Single-domain antibody design against phosphoenolpyruvate guanylyltransferase

The target was phosphoenolpyruvate guanylyltransferase from Chloroflexota. The site combined a helix end with neighbouring loops and strands, and the binder was a 114-residue nanobody, numbered sequentially along its chain. All structures and outcomes here were model predictions, and experiments might show otherwise.

Target sequence: MKPWLIVPAKPLQEAKSRLAGILSTSQRAALSAHLLERTLRIAATSARFHRSLVVSRDPAALALAVRYGALPLLETGFDLNAALEQACRHASALGAAAALILPADLPRLRTTDLHALVAAFDENRRVAIAPSSDGGTNALLLPLPAPFRLAFGPNSFDVHCRQMTEAGCVPQPVCTATLRFDLDTPHDWQELAMAAPISVADL

Starting nanobody: QVQLVESGGGLVQAEGSLRLSCLVSGDIPSNYNMGWYRQAPGKQREFVARIWITGVTRYADSVRGRFTISKDNSKKTLYLQMGSLQPEDTAVYYCRLASLEDYWGQGTQVTVSS

Predicted starting complex, target first:
Amino acid sequence: MKPWLIVPAKPLQEAKSRLAGILSTSQRAALSAHLLERTLRIAATSARFHRSLVVSRDPAALALAVRYGALPLLETGFDLNAALEQACRHASALGAAAALILPADLPRLRTTDLHALVAAFDENRRVAIAPSSDGGTNALLLPLPAPFRLAFGPNSFDVHCRQMTEAGCVPQPVCTATLRFDLDTPHDWQELAMAAPISVADL
Amino acid sequence: QVQLVESGGGLVQAEGSLRLSCLVSGDIPSNYNMGWYRQAPGKQREFVARIWITGVTRYADSVRGRFTISKDNSKKTLYLQMGSLQPEDTAVYYCRLASLEDYWGQGTQVTVSS
Repeated sequence: MKPWLIVPAKPLQEAKSRLAGILSTSQRAALSAHLLERTLRIAATSARFHRSLVVSRDPAALALAVRYGALPLLETGFDLNAALEQACRHASALGAAAALILPADLPRLRTTDLHALVAAFDENRRVAIAPSSDGGTNALLLPLPAPFRLAFGPNSFDVHCRQMTEAGCVPQPVCTATLRFDLDTPHDWQELAMAAPISVADL
Repeated sequence: QVQLVESGGGLVQAEGSLRLSCLVSGDIPSNYNMGWYRQAPGKQREFVARIWITGVTRYADSVRGRFTISKDNSKKTLYLQMGSLQPEDTAVYYCRLASLEDYWGQGTQVTVSS
């Protein structure tokens, strides 16, 4: 049984705001579109997902999702966790038994990361979770309907693990260097540029 | 050690109802979920329903709308209320408790006549 992929997307013009000191608005939008495209392409290449679903309030992000073979979902709530819970309910109503929640913030994501998440998961009890370097959650593969509340945000790794345990799930951390690295701050941009230079103008 | 004992199976006519029970005893782990599975003759065991500690449930498509899983913590009993039974529901039904290890009951036979 293949899980669904769920990718939340902020409006492209509002994304990566913490990079505003080093990238223009158009460069941040192009970067965000690139990361969304790359995430969907790597998921497709992995062959591990039945469907990909992009949830966003931005018609431009949803149009990109459709171009890259994903289902669009217009979010009705006002925050990330409401959008993700809506997406999980939508996928569940369409028959999904499990979903990987994967924000499009991971510039080093590889197919092997997705294979590791799937290998750690068991829809009957084990929930795969990837921590970020600062204590958040960069990926979460869970059964549907979700047995616990989604709590993406600051310190969410520990919150998710506690909620998993309280619901009778077993947290299975997946800790790869590529899953831990999310692109958010100027320091993250500099680190990425040093290792594998990326120019938004070259996109 | 966890023991699971199913009861409530039997012969029932099509469109009828049955309620299965699963009594849980022994050293029950703090983290677990429970469910029902079934196996018809010559077929692989298949998922029927699951309930998490939070009360969230999931059903196989073939039983959604007809079966209800529930749990009574005070009686340490898991239930499966089966309605609108059809001959295709004929199987041995197994209770499962899933934690770090899986625990299974011996099963109870349900036979639905046409």

Initially, the binder's N33, Y37, R50 and R96 hydrogen-bonded to the target's N124, while its R50 and D102 formed salt bridges with the target's E123 and R125, respectively. CDR2 covered the target's P143–P147 stretch and A167–C169. Each round altered the best design so far, termed the parent.

The R50→E variant looked like a far worse binder in the prediction and could not be placed reliably on the target. This CDR2 arginine had engaged the target's E123 and N124, so reversing its charge probably turned attraction to E123 into repulsion.

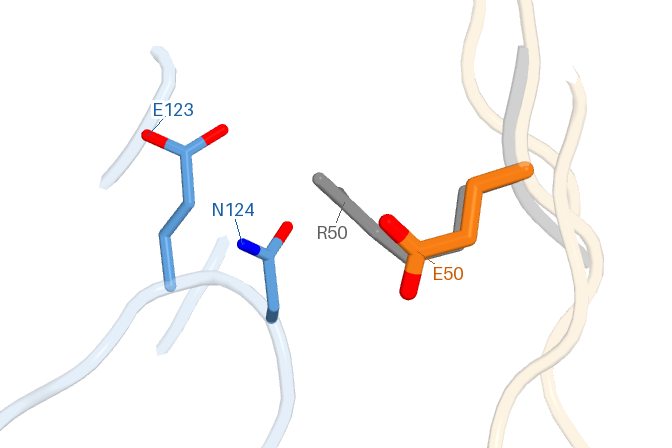
R50→E overlaid on the parent's pose near target E123 and N124, with the old side chain gray, the new orange and target residues blue. These views use one predicted model apiece and draw its polar contacts as dashes; the discussion ignores those that don't recur across predictions.

Upon N31→S and S99→R, the complex was predicted to form more readily, and both were carried forward. In CDR1, asparagine had only grazed the target, whereas serine rested against target T165 and hydrogen-bonded to its backbone. CDR3 position 99 kept its backbone hydrogen bond to target R125. The new contact suggested a role for serine, but neither substitution was tested alone.

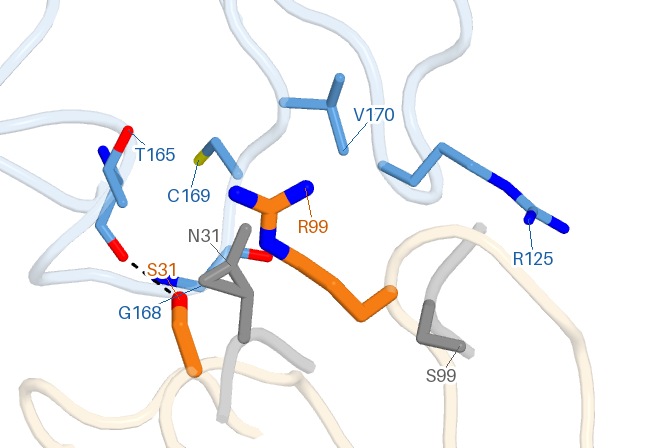
N31→S and S99→R with target R125, T165 and G168–V170.

Next, T54→D sharply lowered predicted binding, leaving no dependable pose. The CDR2 threonine had touched target A167 and hydrogen-bonded to the backbone of P147. Aspartate is charged and lacks a hydroxyl to donate to a carbonyl, which may explain the loss.

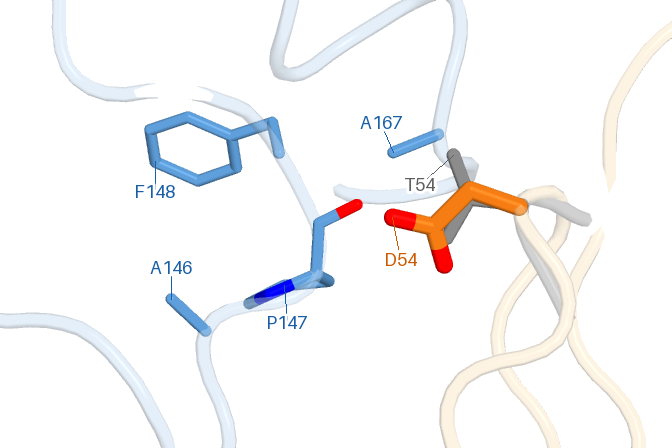
T54→D overlaid on the parent's pose near target A146–F148 and A167.

The R50→W variant was expected to associate less readily than the parent. Tryptophan still lay against target N124 but gave up arginine's hydrogen bond to it and the salt bridge to E123. The binder's N33 switched its hydrogen bond from the backbone of target N124 to that of G168, and its I53 lost a backbone bond to target A167. Bulk seemed a poor replacement for polar contacts.

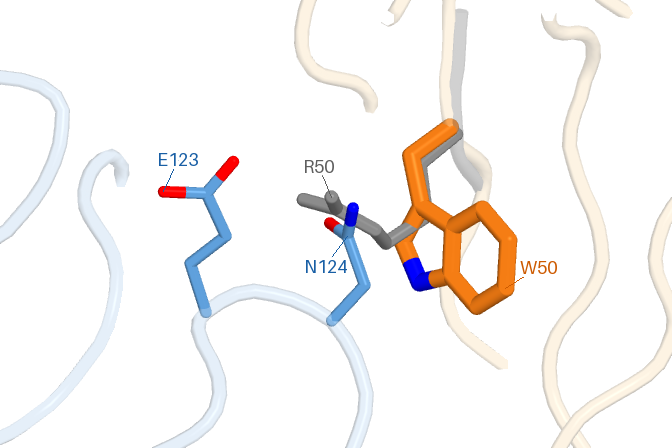
R50→W with target E123 and N124.

Given T54→D and R99→E, computed binding dropped steeply, and the pose became uncertain. Threonine's hydrogen bond to target P147 was again at stake, along with position 99's backbone bond to target R125. Because T54→D had been so damaging alone, little could be inferred about the glutamate.

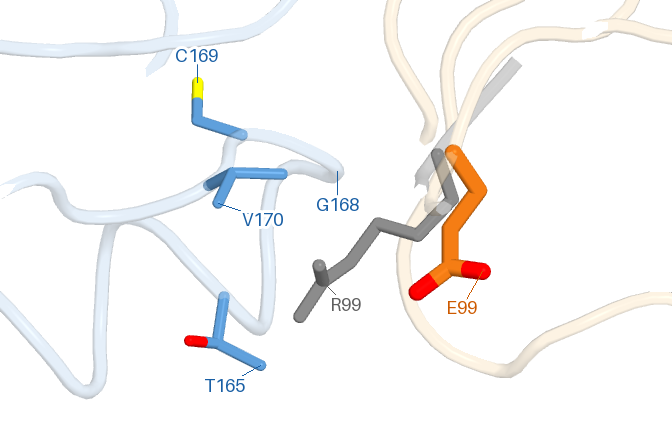
R99→E overlaid on the parent's pose near target T165 and G168–V170.

With S31→I and V56→R, the model indicated a much worse binder, without a trustworthy placement. Isoleucine removed the hydroxyl beside target T165, while arginine put a long, charged chain where CDR2 valine had covered the target's nonpolar P145, A146 and P147. Either could have been responsible.

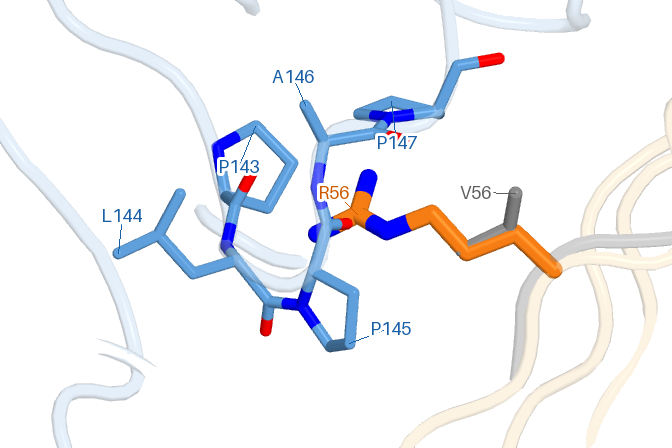
V56→R overlaid on the parent's pose near target P143–P147.

Following P29→S and I53→N, the modelled complex formed more readily, and this variant became the parent. CDR1 position 29 made no persistent contact before or after. CDR2 asparagine preserved isoleucine's contacts with target A167 and added a hydrogen bond to the backbone of E166, plausibly suiting the exposed carbonyls at a helix end. The binder's S31 moved its hydrogen bond from target T165 to E166, and its N33 gained one to the target's G168 backbone. The two substitutions' contributions remained unseparated.

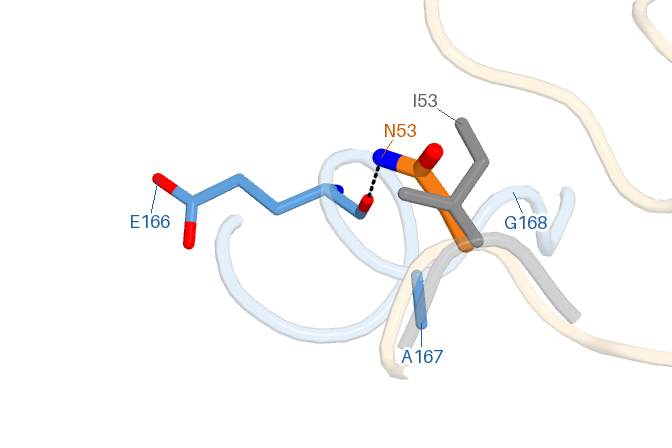
I53→N with target E166, A167 and G168.

Together, N33→Y and W52→F greatly reduced predicted binding, and no reliable pose emerged. CDR1 asparagine had bridged the backbones of target N124 and G168, and CDR2 tryptophan had spanned target R125, P143, P147, G168 and C169. Tyrosine may have been too large for the first role, or phenylalanine too small for the second.

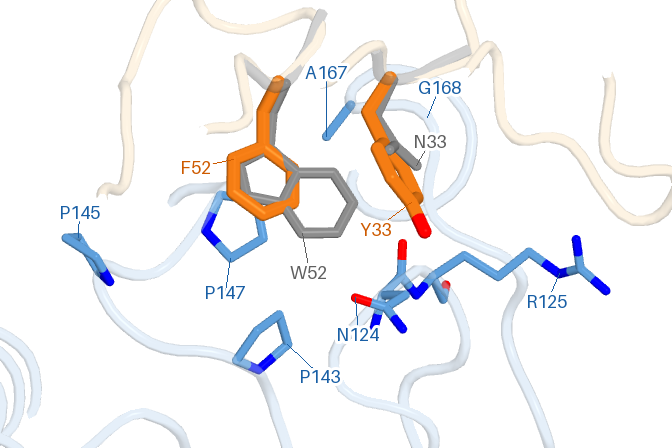
W52→F and N33→Y overlaid on the parent's pose near target N124, R125, P143, P147 and G168.

The L100→E variant was computed to associate about as readily as the parent and was not retained. CDR3 leucine had leaned on target V170, whereas glutamate only brushed V170 and R125, without forming a salt bridge. That hydrophobic contact appeared dispensable.

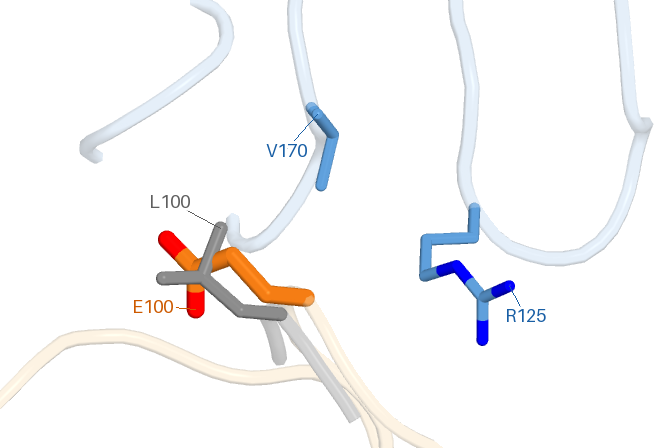
L100→E with target R125 and V170.

With S31→P, predicted binding rose, and proline was carried forward. It surrendered serine's hydrogen bond to the backbone of target E166 but lay against both T165 and E166. Its compact ring may have fitted the helix surface or stiffened CDR1.

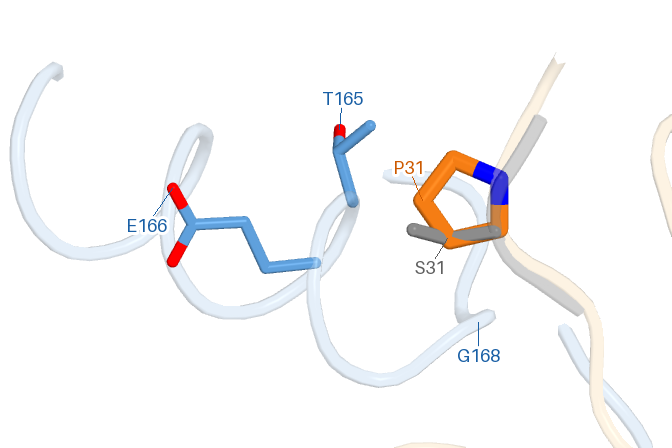
S31→P with target T165, E166 and G168.

The P31→R variant looked like a worse binder than this parent in the model. Arginine touched the same target residues, T165 and E166, and made no salt bridge with the glutamate. The contacts did not explain the decline, although lost rigidity might.

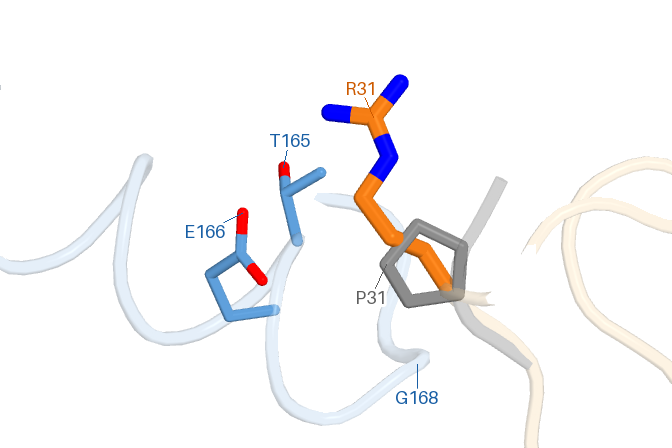
P31→R with target T165, E166 and G168.

Upon P31→F, the complex was expected to form less readily. Phenylalanine likewise retained contact with target T165 and E166. Proline's advantage therefore probably lay in its size or backbone constraint rather than in hydrophobicity alone.

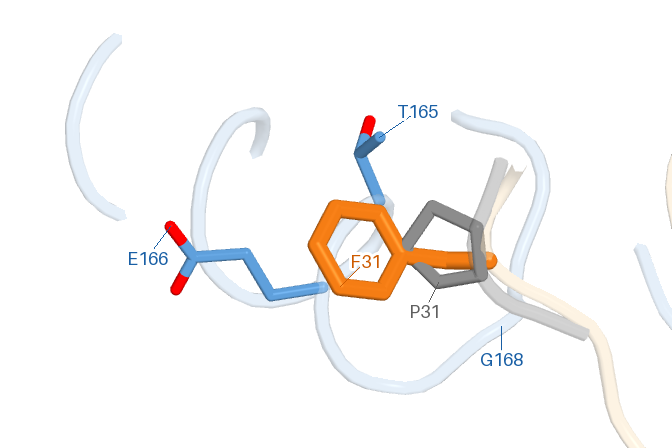
P31→F with target T165, E166 and G168.

Combining W52→Q and L100→D lowered computed binding severely, leaving the placement unresolved. Glutamine could hardly reproduce tryptophan's broad coverage of the target, including P143, P147 and C169, while aspartate replaced the leucine beside target V170. Since position 100 had tolerated glutamate, the loss of tryptophan was the likelier cause, though it was not isolated.

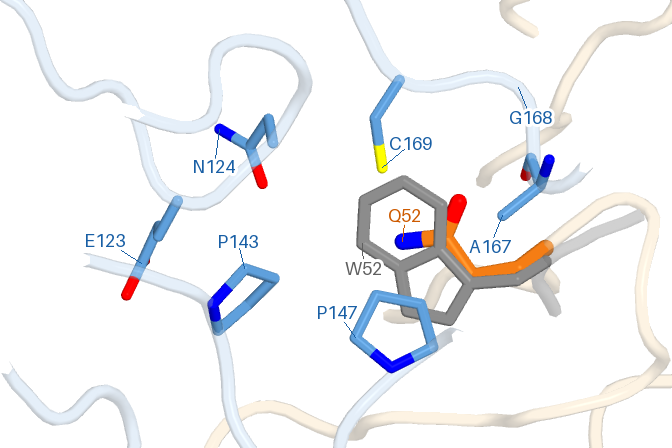
W52→Q with target E123, N124, P143, P147 and A167–C169.

The variant bearing N33→K and R50→H was predicted to associate far less readily. Lysine lost asparagine's hydrogen bonds to the backbones of target N124 and G168, merely skimming E123 and N124. Histidine made no lasting contact where arginine had bonded to N124, and the binder's W52 lost touch with target R125. Much of the polar network around N124 was thus dismantled.

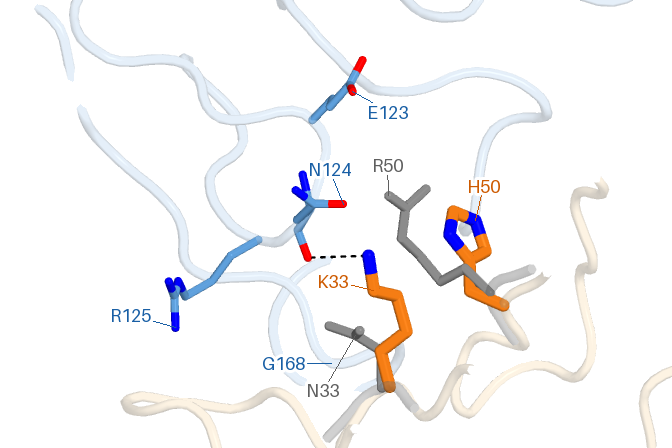
N33→K and R50→H with target E123–R125 and G168.

Given T54→M and R58→I, modelled binding fell steeply, with no credible pose. Threonine had hydrogen-bonded to the backbone of target P147, and CDR2 arginine to those of target A96 and L144, while lying against A97 and P145. Neither nonpolar side chain could supply such bonds, though their separate costs were unknown.

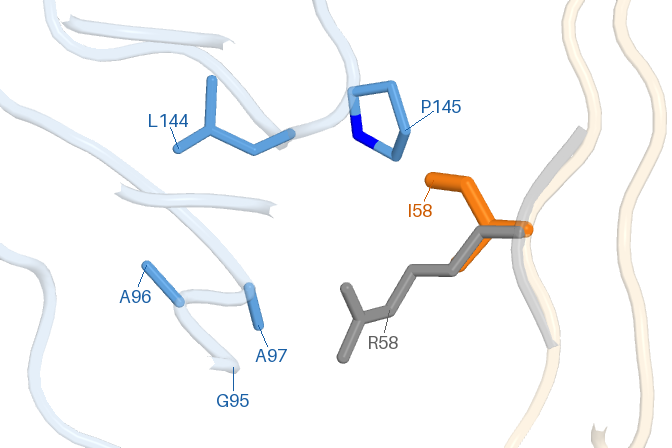
R58→I overlaid on the parent's pose near target G95–A97, L144 and P145.

The variant with W52→Y and R99→D looked like a far worse binder in the prediction. Tyrosine kept only target P147 and C169 from tryptophan's footprint, while position 99 remained marginal, near target R125 and V170. The binder's N33 lost its bond to target N124, and new bonds from its R50 and R58 to target E123, and from its L100 to target R125, did not compensate. The smaller ring was the more plausible cause, though it was not tested alone.

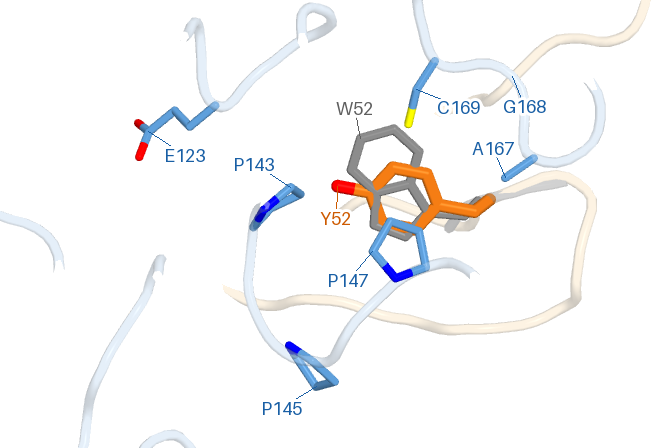
W52→Y with target E123, P143, P145, P147 and A167–C169.

The best design overall came from the S31→P round and differed from the start by P29→S, N31→P, I53→N and S99→R. It was predicted to bind far better than the starting nanobody, with a confidently modelled interface.

Final nanobody: QVQLVESGGGLVQAEGSLRLSCLVSGDISSPYNMGWYRQAPGKQREFVARIWNTGVTRYADSVRGRFTISKDNSKKTLYLQMGSLQPEDTAVYYCRLARLEDYWGQGTQVTVSS

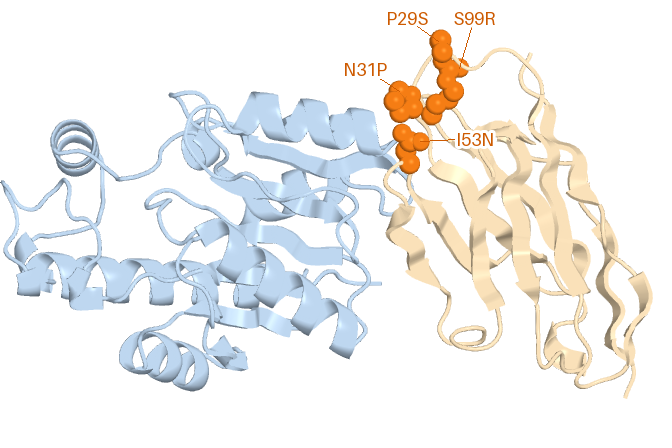
The whole final complex, with the target pale blue, the binder pale orange and side chains differing from the start as orange spheres.

Overall, the predictions favored a binder that combined a broad aromatic contact with hydrogen bonds to exposed target backbone. In CDR2, this meant W52 spanning the target's P143, P147 and C169, a compact nonpolar V56 over its prolines, and polar N53, T54 and R58 reaching the backbones of its E166, P147, and A96 and L144, respectively. The binder's N33, Y37 and R50 supplied hydrogen bonds around target N124, its D102 paired with target R125, and a small, rigid proline at position 31 suited the helix end. Support for N33, W52, N53, V56 and R58 came from contacts and paired substitutions, whereas Y37 and D102 were never varied.

The clearest things to avoid were acidic residues at binder positions 50 and 54, tryptophan at 50, and large side chains at 31. Every variant that replaced N33 or W52 also fared far worse in the predictions, while position 100 tolerated glutamate and appeared to offer more freedom.